The target is the inhibitor of KinA from Bacillaceae.

Target sequence: MQKIFPLNDQSITVSFGDVIDLNINRNAQQLYRKILELNDPYIIDVVPTYTNVTVFFNHKLISYNEMEDKLKGLIEELTSQSDEVKTKIIHIPVYYDGPDLERVAQYNHITTDEVIKRHVDGQYQVYMIGFLPGFPYLGGLDEQLATPRLNQPRPKTPAGSVGIANHQTGIYSVESPGGWNIIGYTPISIFDLEKEQPFLFQAGDVLKFYEISKLQLDEGQQPEVEWLDENY

Starting binder: SEKRRERQMRFLRILFAELQQPGIFELDLKILKEILDLIYKYEDKEIDLKDVIKAFKSSESLKEFLEKFKKILKKYD

Backbone model:
């Protein structure tokens, strides 16, 4: 089922599968949280991805085999437990005046107001933070918003652009070319290498969008964070 | 600065983890090991991450990315 493999004597990857599947992702997220809870001084960094967790460690202080044994112990706890997980909601301000808002509405036979309402009503789980940097891979888009990519991608899409492509919604972390249908803009920075916390999001976060005015966009409306109680 | 290089290393570790995901590139553990070794070899340099992002976005394989990554890193030798 899971695979554990070295790439060198300073890292271990635990893979829970080869396909995009919610149960596989939940296992990756659960292991990630258990590793963080250890506060292990020999671990340099832990990076969860959709199907994997990669652990970077100080090989001068702990051997690969010792770290592997520790990870195997944590993995066995996953298969025997249902862990309680704290989730936070990050409320993202969006000015819904993107150039493709009407295209999304027309494709789905709804009004632009209905596009906005459905997008705001959604809850979007962060499955993974990608290398385009800080780009959250989100699930939970209302199927009545699903829209094919643009036929002619834009050569420059600004950072903070909020878009829809097929069954996905997301936020552009940096200016880049892209074929996503841009429905709005957020003033927040989701990646800034100059900050102590360069990534706004982490895997396991939940995003909710809310509508703001042009003035609020220009004034740099900041996001709000809400911690959710487990089991309620 | 030290904090800048630490954030850079986090960024490069995220890159390394994403390169292992299904559907990004065909998996090649030998090339992945070489990429990781290069990340650590240059850990004390302040690399222009925009160049690394461009190399990732323009590559169609791990081998192609590795060659571009090597070229970027040679600027810091």
């Amino acid at each position: 089922m899971q695979k554990i493999f070295p790439l060198n004597d300073q890292s271990i990857t635990v893979s829970f599968g080869d396909v995009i599947d919610l149960n596989i992702n939940r296992n990756a997220q659960q292991l990630y949280r258990k590793i963080l809870e250890l506060n292990d001084p020999y671990i340099i960094d832990v990076v969860p991805t959709y199907t994997n967790v990669t652990v970077f460690f100080n090989h001068k202080l702990i051997s690969y085999n010792e770290m592997e044994d520790k990870l195997k112990g944590l993995i066995e706890e996953l298969t025997s437990q249902s862990d309680e997980v704290k989730t936070k909601i990050i409320h993202i301000p969006v000015y819904y005046d993107g150039p493709d808002l009407e295209r999304v509405a027309q494709y789905n036979h709804i009004t632009t107001d209905e596009v906005i309402k459905r997008h705001v009503d959604g809850q979007y789980q962060v499955y993974m933070i990608g290398f385009l940097p800080g780009f959250p891979y989100l699930g939970g888009l209302d199927e009545q918003l699903a829209t094919p990519r643009l036929n002619q991608p834009r050569p420059k899409t600004p950072a903070g652009s909020v878009g829809i492509a097929n069954h996905q919604t997301g936020i552009y972390s940096v200016e880049s070319p892209g074929g996503w249908n841009i429905i709005g803009y957020t003033p927040i920075s989701i990646f800034d290498l100059e900050k102590e916390q360069p990534f706004l999001f982490q895997a396991g976060d939940v995003l909710k969008f809310y509508e703001i005015s042009k003035l609020q966009l220009d004034e740099g409306q900041q996001p709000e964070v809400e911690w959710l109680d487990e089991n309620y | 600065s030290e904090k800048r290089r630490e954030r850079q290393m986090r960024f490069l570790r995220i890159l390394f983890a994403e390169l292992q995901q299904p559907g990004i590139f065909e998996l090649d553990l030998k090339i992945l090991k070489e990429i990781l070794d290069l990340i650590y070899k240059y850990e004390d340099k302040e690399i222009d991450l925009k160049d690394v992002i461009k190399a990732f976005k323009s590559s169609e394989s791990l081998k192609e990315f590795l060659e571009k990554f090597k070229k970027i890193l040679k600027k810091y030798d």

All structures and binding outcomes here are computed predictions, not experimental measurements.

## Mutant 1: Q21F

Binder Gln21, in the loop after helix 1, hydrogen-bonds to target Thr49 and the backbone of Tyr50 and Thr51, and touches Met128. Once Q21F is made, the predicted interaction is about as strong as before, so the starting design remains the parent. The ring lies against target Ile20 and Met128, and this nonpolar contact may offset the lost hydrogen bonds.

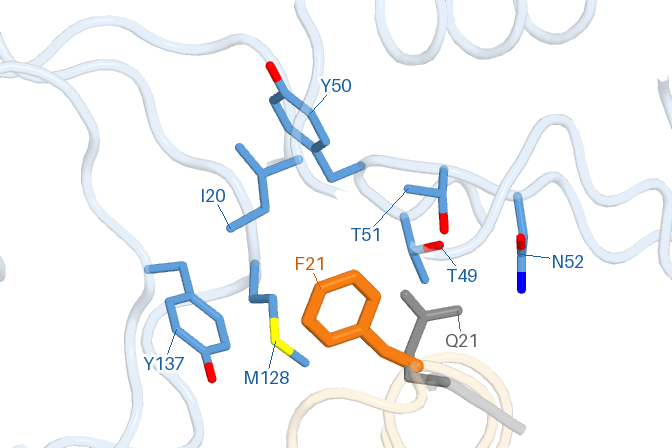
Q21F, with the old side chain in gray, the new one in orange, and target residues including Ile20, Tyr50 and Met128 in blue. The close-ups each come from a single predicted structure, whose polar contacts are dashed; only those that persist from model to model count as bonds in the text.

## Mutant 2: R7I

Binder Arg7, on helix 1, rests against target Leu193 and hydrogen-bonds to its backbone. The predicted affinity conferred by R7I exceeds the parent's, and the mutation is carried forward. Isoleucine keeps the Leu193 contact without the hydrogen bond, suggesting that a compact hydrophobic group suits this spot better than a flexible, charged one.

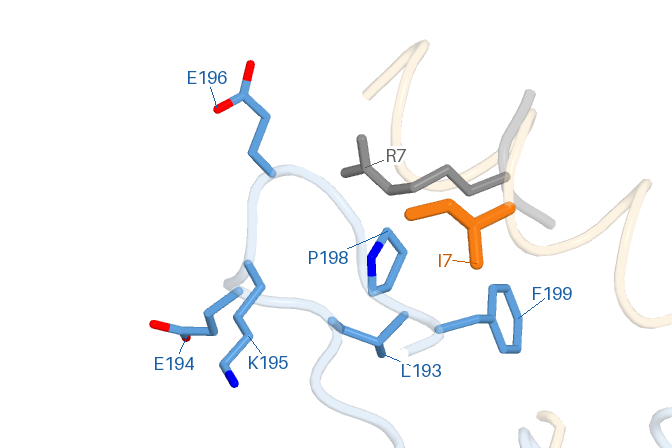
R7I beside target Leu193, Pro198 and Phe199.

## Mutant 3: L29K

On helix 2, binder Leu29 touches target Phe5 and Leu7. Under L29K, modelled affinity holds steady, and the parent stays. Lysine reaches the same residues, probably using its methylene groups as a stand-in for leucine.

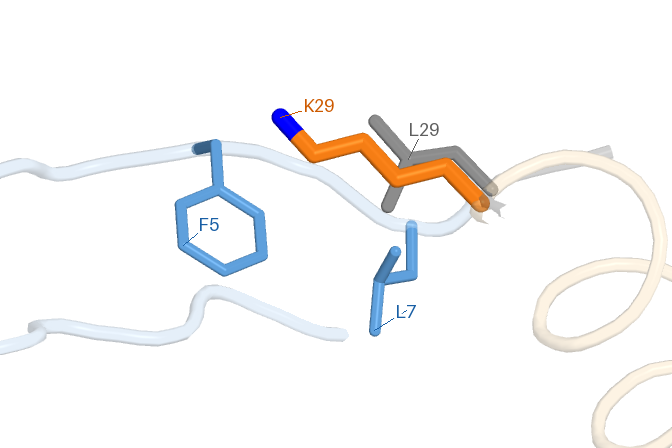
L29K with target Phe5 and Leu7.

## Mutant 4: F11L/R13F

On helix 1, binder Phe11 contacts target Phe131 and Pro133, while binder Arg13 lies on target Phe56 and forms a salt bridge with Asp45. In the F11L/R13F mutant, the predicted interaction is strengthened, and both mutations join the parent. Leu11 retains the old contacts and adds target Phe199. Phe13 gives up the salt bridge but covers target Ile44, Asp45 and Phe56. Better hydrophobic fit is a plausible reason, though neither mutation can be credited alone.

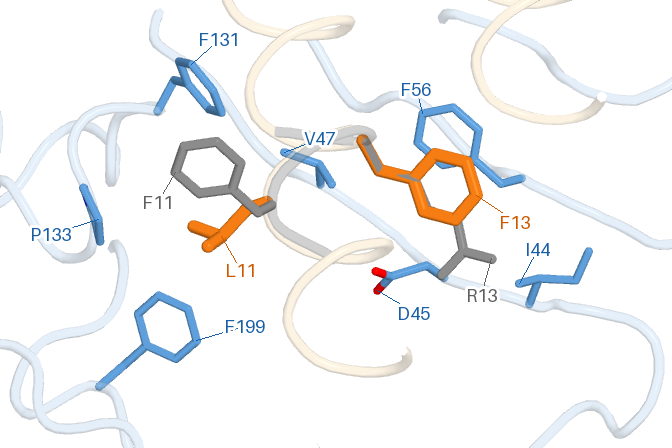
F11L/R13F among target Ile44, Asp45, Phe56, Phe131, Pro133 and Phe199.

## Mutant 5: E18D

Binder Glu18, on helix 1, touches target Met128 and hydrogen-bonds to Tyr137 and the Phe131 backbone. Applied to the parent, E18D is predicted to disfavor binding and is dropped. Aspartate keeps the backbone bond but loses Met128 and Tyr137, apparently because it is a methylene too short to span the site.

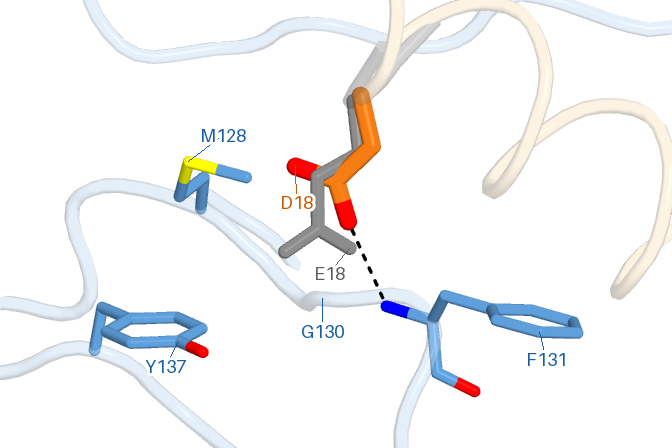
E18D with target Met128, Phe131 and Tyr137.

## Mutant 6: L15Y/E18D

The same shortening of binder Glu18 is paired with a change at Leu15, a helix 1 residue lying against target Phe131. Once L15Y/E18D is made, the modelled interaction is severely undermined, and the pair is discarded. No reliable bound arrangement emerges, so there are no contacts to interpret. E18D alone costs less, which suggests that the tyrosine adds to the damage.

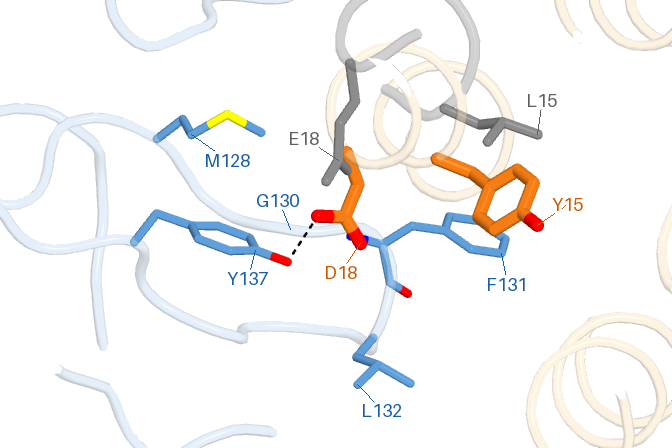
L15Y/E18D with target Met128, Phe131, Leu132 and Tyr137.

## Mutant 7: K3R/F13Y

Binder Lys3, early in helix 1, hydrogen-bonds to the backbone of target Leu193 and Lys195; binder Phe13 covers target Ile44, Asp45 and Phe56. The computed affinity conferred by K3R/F13Y roughly equals that of the parent, which is retained. Both replacements keep their predecessors' partners, as is reasonable when one remains a cationic donor and the other an aromatic ring.

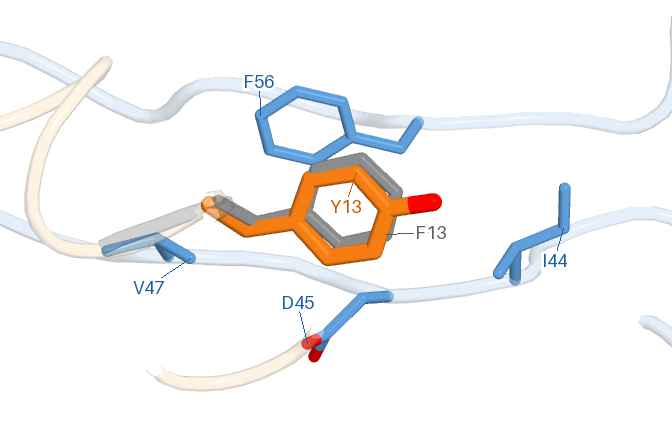
F13Y against target Ile44, Asp45 and Phe56.

## Mutant 8: L11Y

Binder Leu11 sits among target Phe131, Pro133 and Phe199. Under L11Y, predicted affinity goes down sharply, so leucine stays. Tyrosine loses Phe199, while binder Lys3 loses its backbone bonds and binder Ile7 leaves target Phe191. The original phenylalanine also lacked the Phe199 contact, so a ring may fit awkwardly here, with the hydroxyl a further burden in nonpolar surroundings.

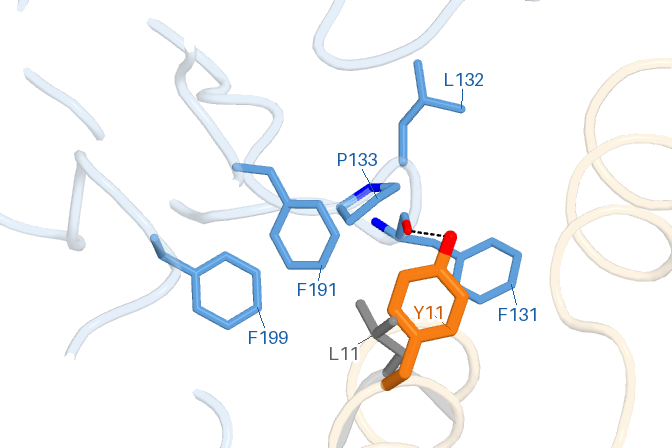
L11Y among target Phe131, Pro133, Phe191 and Phe199.

## Mutant 9: F16L/L29K

Binder Phe16, on helix 1, touches target Leu7, Thr54 and Phe56; binder Leu29 meets target Phe5 and Leu7. In the F16L/L29K mutant, the computed interaction is strengthened, making this the new parent. Leu16 relinquishes only Thr54, and Lys29 keeps the old partners. Elsewhere, binder Ile7 gains target Phe199, and binder Leu32 gains target Leu7. Since L29K was neutral in an earlier parent, F16L is the likelier contributor, perhaps because a smaller side chain lets the helices settle.

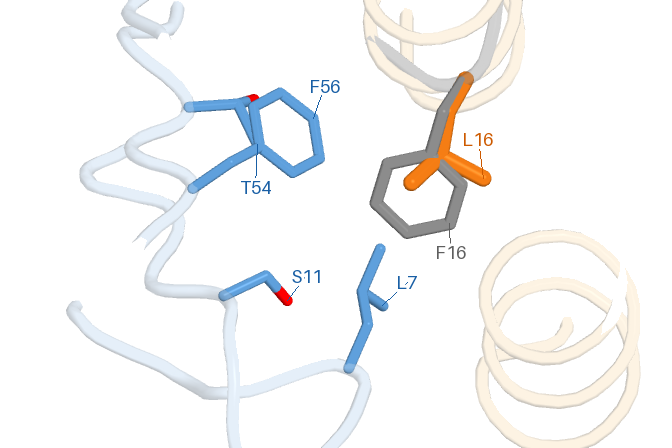
F16L near target Leu7, Thr54 and Phe56.

## Mutant 10: Q21S/L32Y

Binder Gln21 hydrogen-bonds along the target loop from Thr49 to Thr51, and binder Leu32, on helix 2, touches target Leu7. Applied to the parent, Q21S/L32Y strongly disfavors predicted binding and is rejected. Serine only grazes the loop. Tyr32 still meets target Leu7, but binder Lys29 no longer does. Losing glutamine's bonds with no ring to compensate could explain the drop, as could crowding by tyrosine.

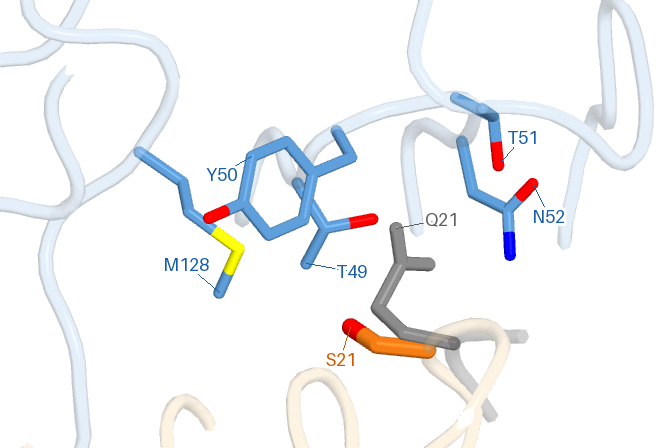
Q21S beside target Thr49, Tyr50, Thr51 and Met128.

## Mutant 11: Q20L

At the end of helix 1, binder Gln20 touches target Leu7 and hydrogen-bonds to Thr13 and Thr54. Once Q20L is made, the modelled interaction is preserved, and the parent is unchanged. Leucine lies against target Phe5 and Leu7, seemingly an even trade of polar bonds for hydrophobic contact.

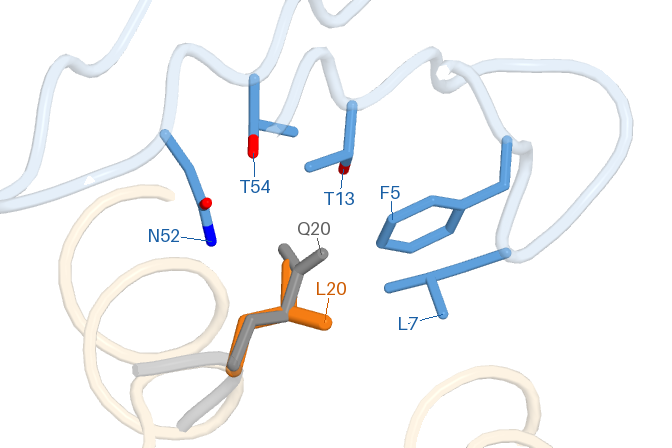
Q20L with target Phe5, Leu7, Thr13 and Thr54.

## Mutant 12: L36Y

Binder Leu36, on helix 2, contacts target Asn8 and Phe56. The expected affinity conferred by L36Y trails the parent's, so it is not kept. Tyrosine adds target Gln10, but binder Gln20 loses its bond to target Thr54, and binder Lys29 leaves target Leu7. The larger ring may nudge neighboring side chains out of place.

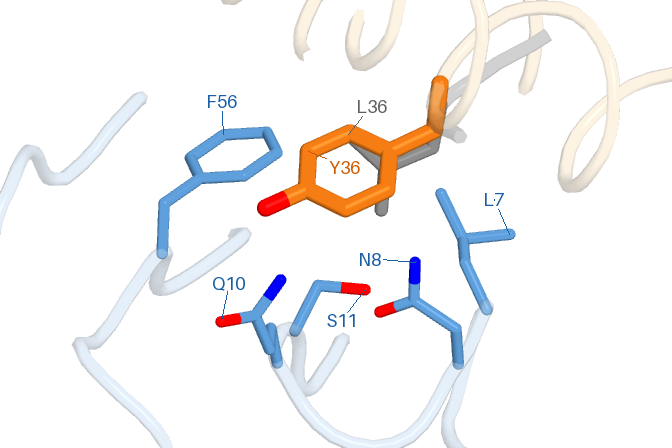
L36Y near target Asn8, Gln10 and Phe56.

## Mutant 13: E18L/Y40N

Binder Glu18 bonds to target Tyr137 and the Phe131 backbone; binder Tyr40, on helix 2, rests on target Gln10 and bonds to its backbone. Under E18L/Y40N, computed affinity falls steeply, and the parent stands. Leu18 touches only target Met128, and Asn40 scarcely reaches Gln10. The result fits a need for glutamate's reach and polarity, but both sites lose hydrogen bonds, so the blame cannot be apportioned.

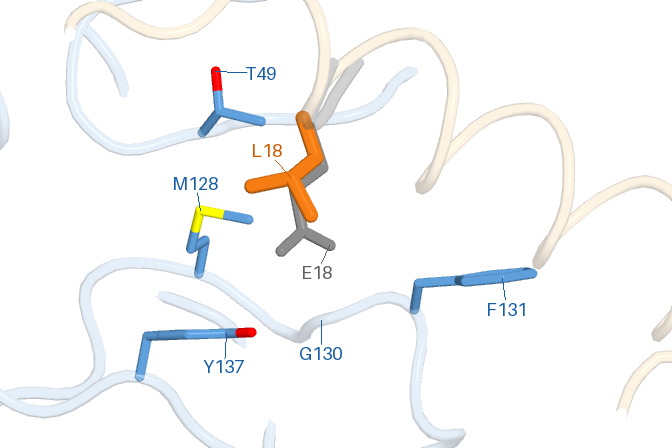
E18L with target Met128, Phe131 and Tyr137.

## Mutant 14: I7M/L36I

Binder Ile7 nestles against target Phe191, Leu193, Pro198 and Phe199, while binder Leu36 meets target Asn8 and Phe56. In the I7M/L36I mutant, the predicted interaction is preserved, and neither mutation is adopted. Both residues keep the same partners, suggesting that these sites accept other nonpolar side chains of similar size.

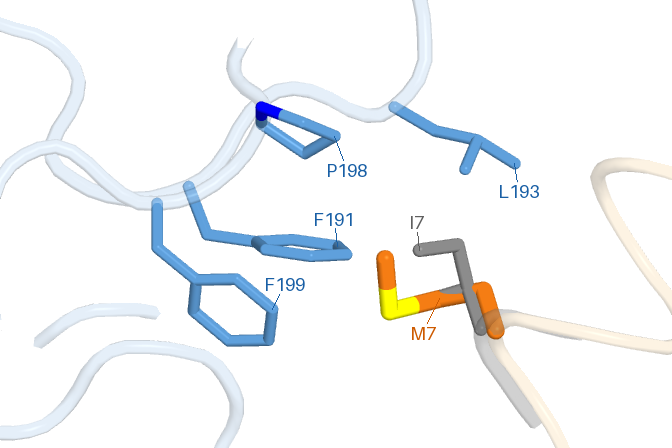
I7M among target Phe191, Leu193, Pro198 and Phe199.

## Mutant 15: I14N/A17H

On helix 1, binder Ile14 lies over target Val47, Gly130 and Phe131, and binder Ala17 also touches Val47. Applied to the parent, I14N/A17H is predicted to disfavor binding heavily and is set aside. Asn14 exchanges its partners for target Ile129; His17 keeps Val47 and bonds to target Thr54. That bond probably cannot repay the cost of polarity or added bulk at the interface's center, though the two mutations are not separated.

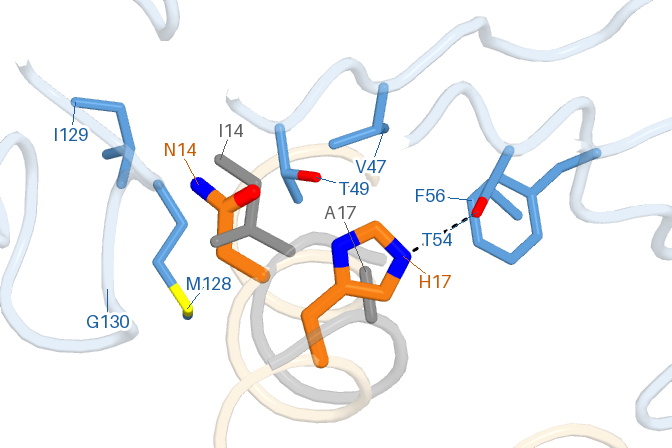
I14N/A17H with target Val47, Thr54, Ile129 and Gly130.

## Mutant 16: F56Y

The binder's own Phe56, on helix 3, leans on target Phe131. Once F56Y is made, the computed interaction is essentially preserved, and the parent carries on. Tyrosine maintains the ring contact, and its hydroxyl finds no evident partner on the target.

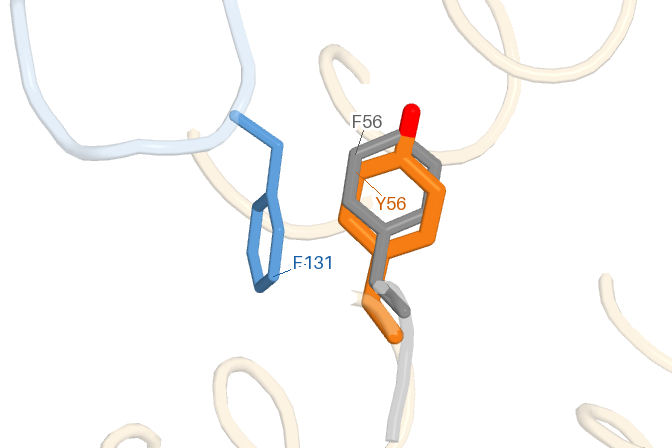
F56Y beside target Phe131.

## Mutant 17: F13L/L16S

Binder Phe13 covers target Ile44, Asp45 and Phe56, and binder Leu16 touches target Leu7 and Phe56. The modelled affinity conferred by F13L/L16S about equals the parent's, so the pair is not taken up. Each new side chain contacts only target Phe56. Binder Arg10 gains target Phe199 and binder Leu36 gains target Leu7, which may compensate, but the contacts do not fully explain the tolerance.

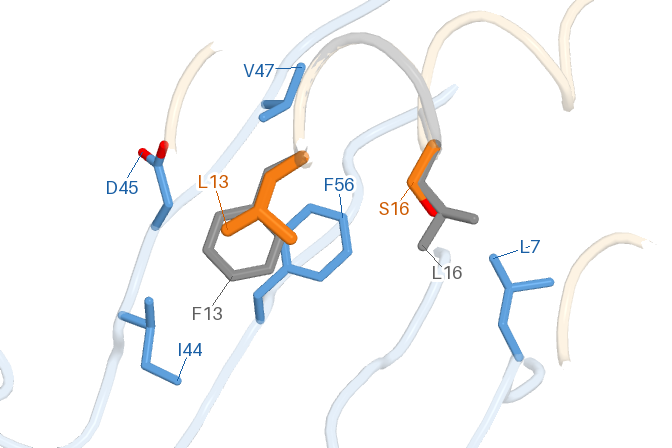
F13L/L16S with target Leu7, Ile44, Asp45 and Phe56.

## Mutant 18: L12Y/Q21Y

Binder Leu12, on helix 1, only brushes target Phe131, while binder Gln21 bonds to the target's Thr49 to Thr51 loop. Under L12Y/Q21Y, predicted affinity drops a long way, and the parent is kept. Tyr12 makes no consistent target contact, and Tyr21 rests on target Tyr50 and Met128 without the hydrogen bonds. Phenylalanine at 21 was tolerated earlier, so those lost bonds alone are an incomplete explanation; the hydroxyl, Tyr12 or the changed parent may matter.

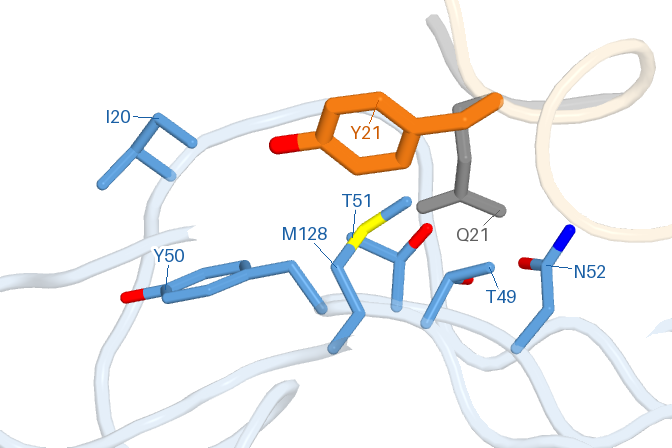
Q21Y near target Thr49, Tyr50, Thr51 and Met128.

## The resulting design

The best design is mutant 9, which carries R7I/F11L/R13F/F16L/L29K. It has a confidently modelled interface and is predicted to bind far better than the starting binder.

Final sequence: SEKRREIQMRLLFILLAELQQPGIFELDKKILKEILDLIYKYEDKEIDLKDVIKAFKSSESLKEFLEKFKKILKKYD

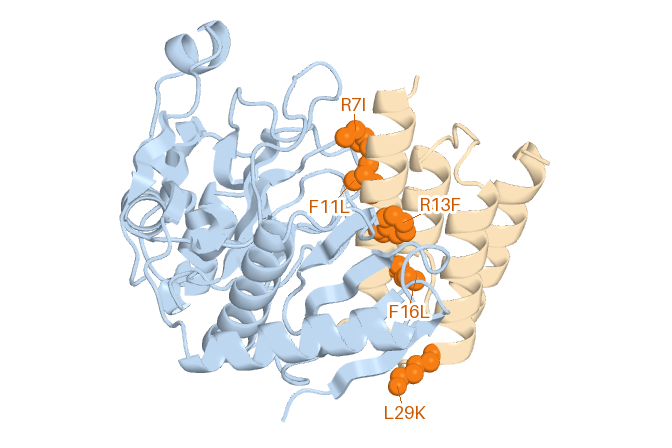
The final complex, with the target in pale blue, the binder in pale orange and the side chains that differ from the start as orange spheres.

## What this target wants

The predictions favor a largely hydrophobic face on binder helix 1. Position 7 suits isoleucine or methionine against the target patch around Leu193 and Phe199, and position 11 suits leucine beside target Phe131 and Pro133. Binder Ile14, Leu15 and Ala17 are best left nonpolar, with 17 small, while helix 3 adds cover for target Phe131. Binder positions 13 and 16, over target Phe56, do well with phenylalanine and leucine but are more forgiving.

Among polar residues, the models favor binder Glu18, long enough to reach both target Tyr137 and the Phe131 backbone. Glutamine is the safe choice at binder position 21, although phenylalanine can substitute, and positions 20 and 29 accept either of the polar and aliphatic residues tried.

The predictions argue against shortening Glu18 and against tyrosine at binder positions 11, 36 and probably 15. Serine or tyrosine at 21, leucine at 18, asparagine at 14 or 40, histidine at 17 and tyrosine at 12 or 32 also warrant caution, though each fares badly only as tested in a pair.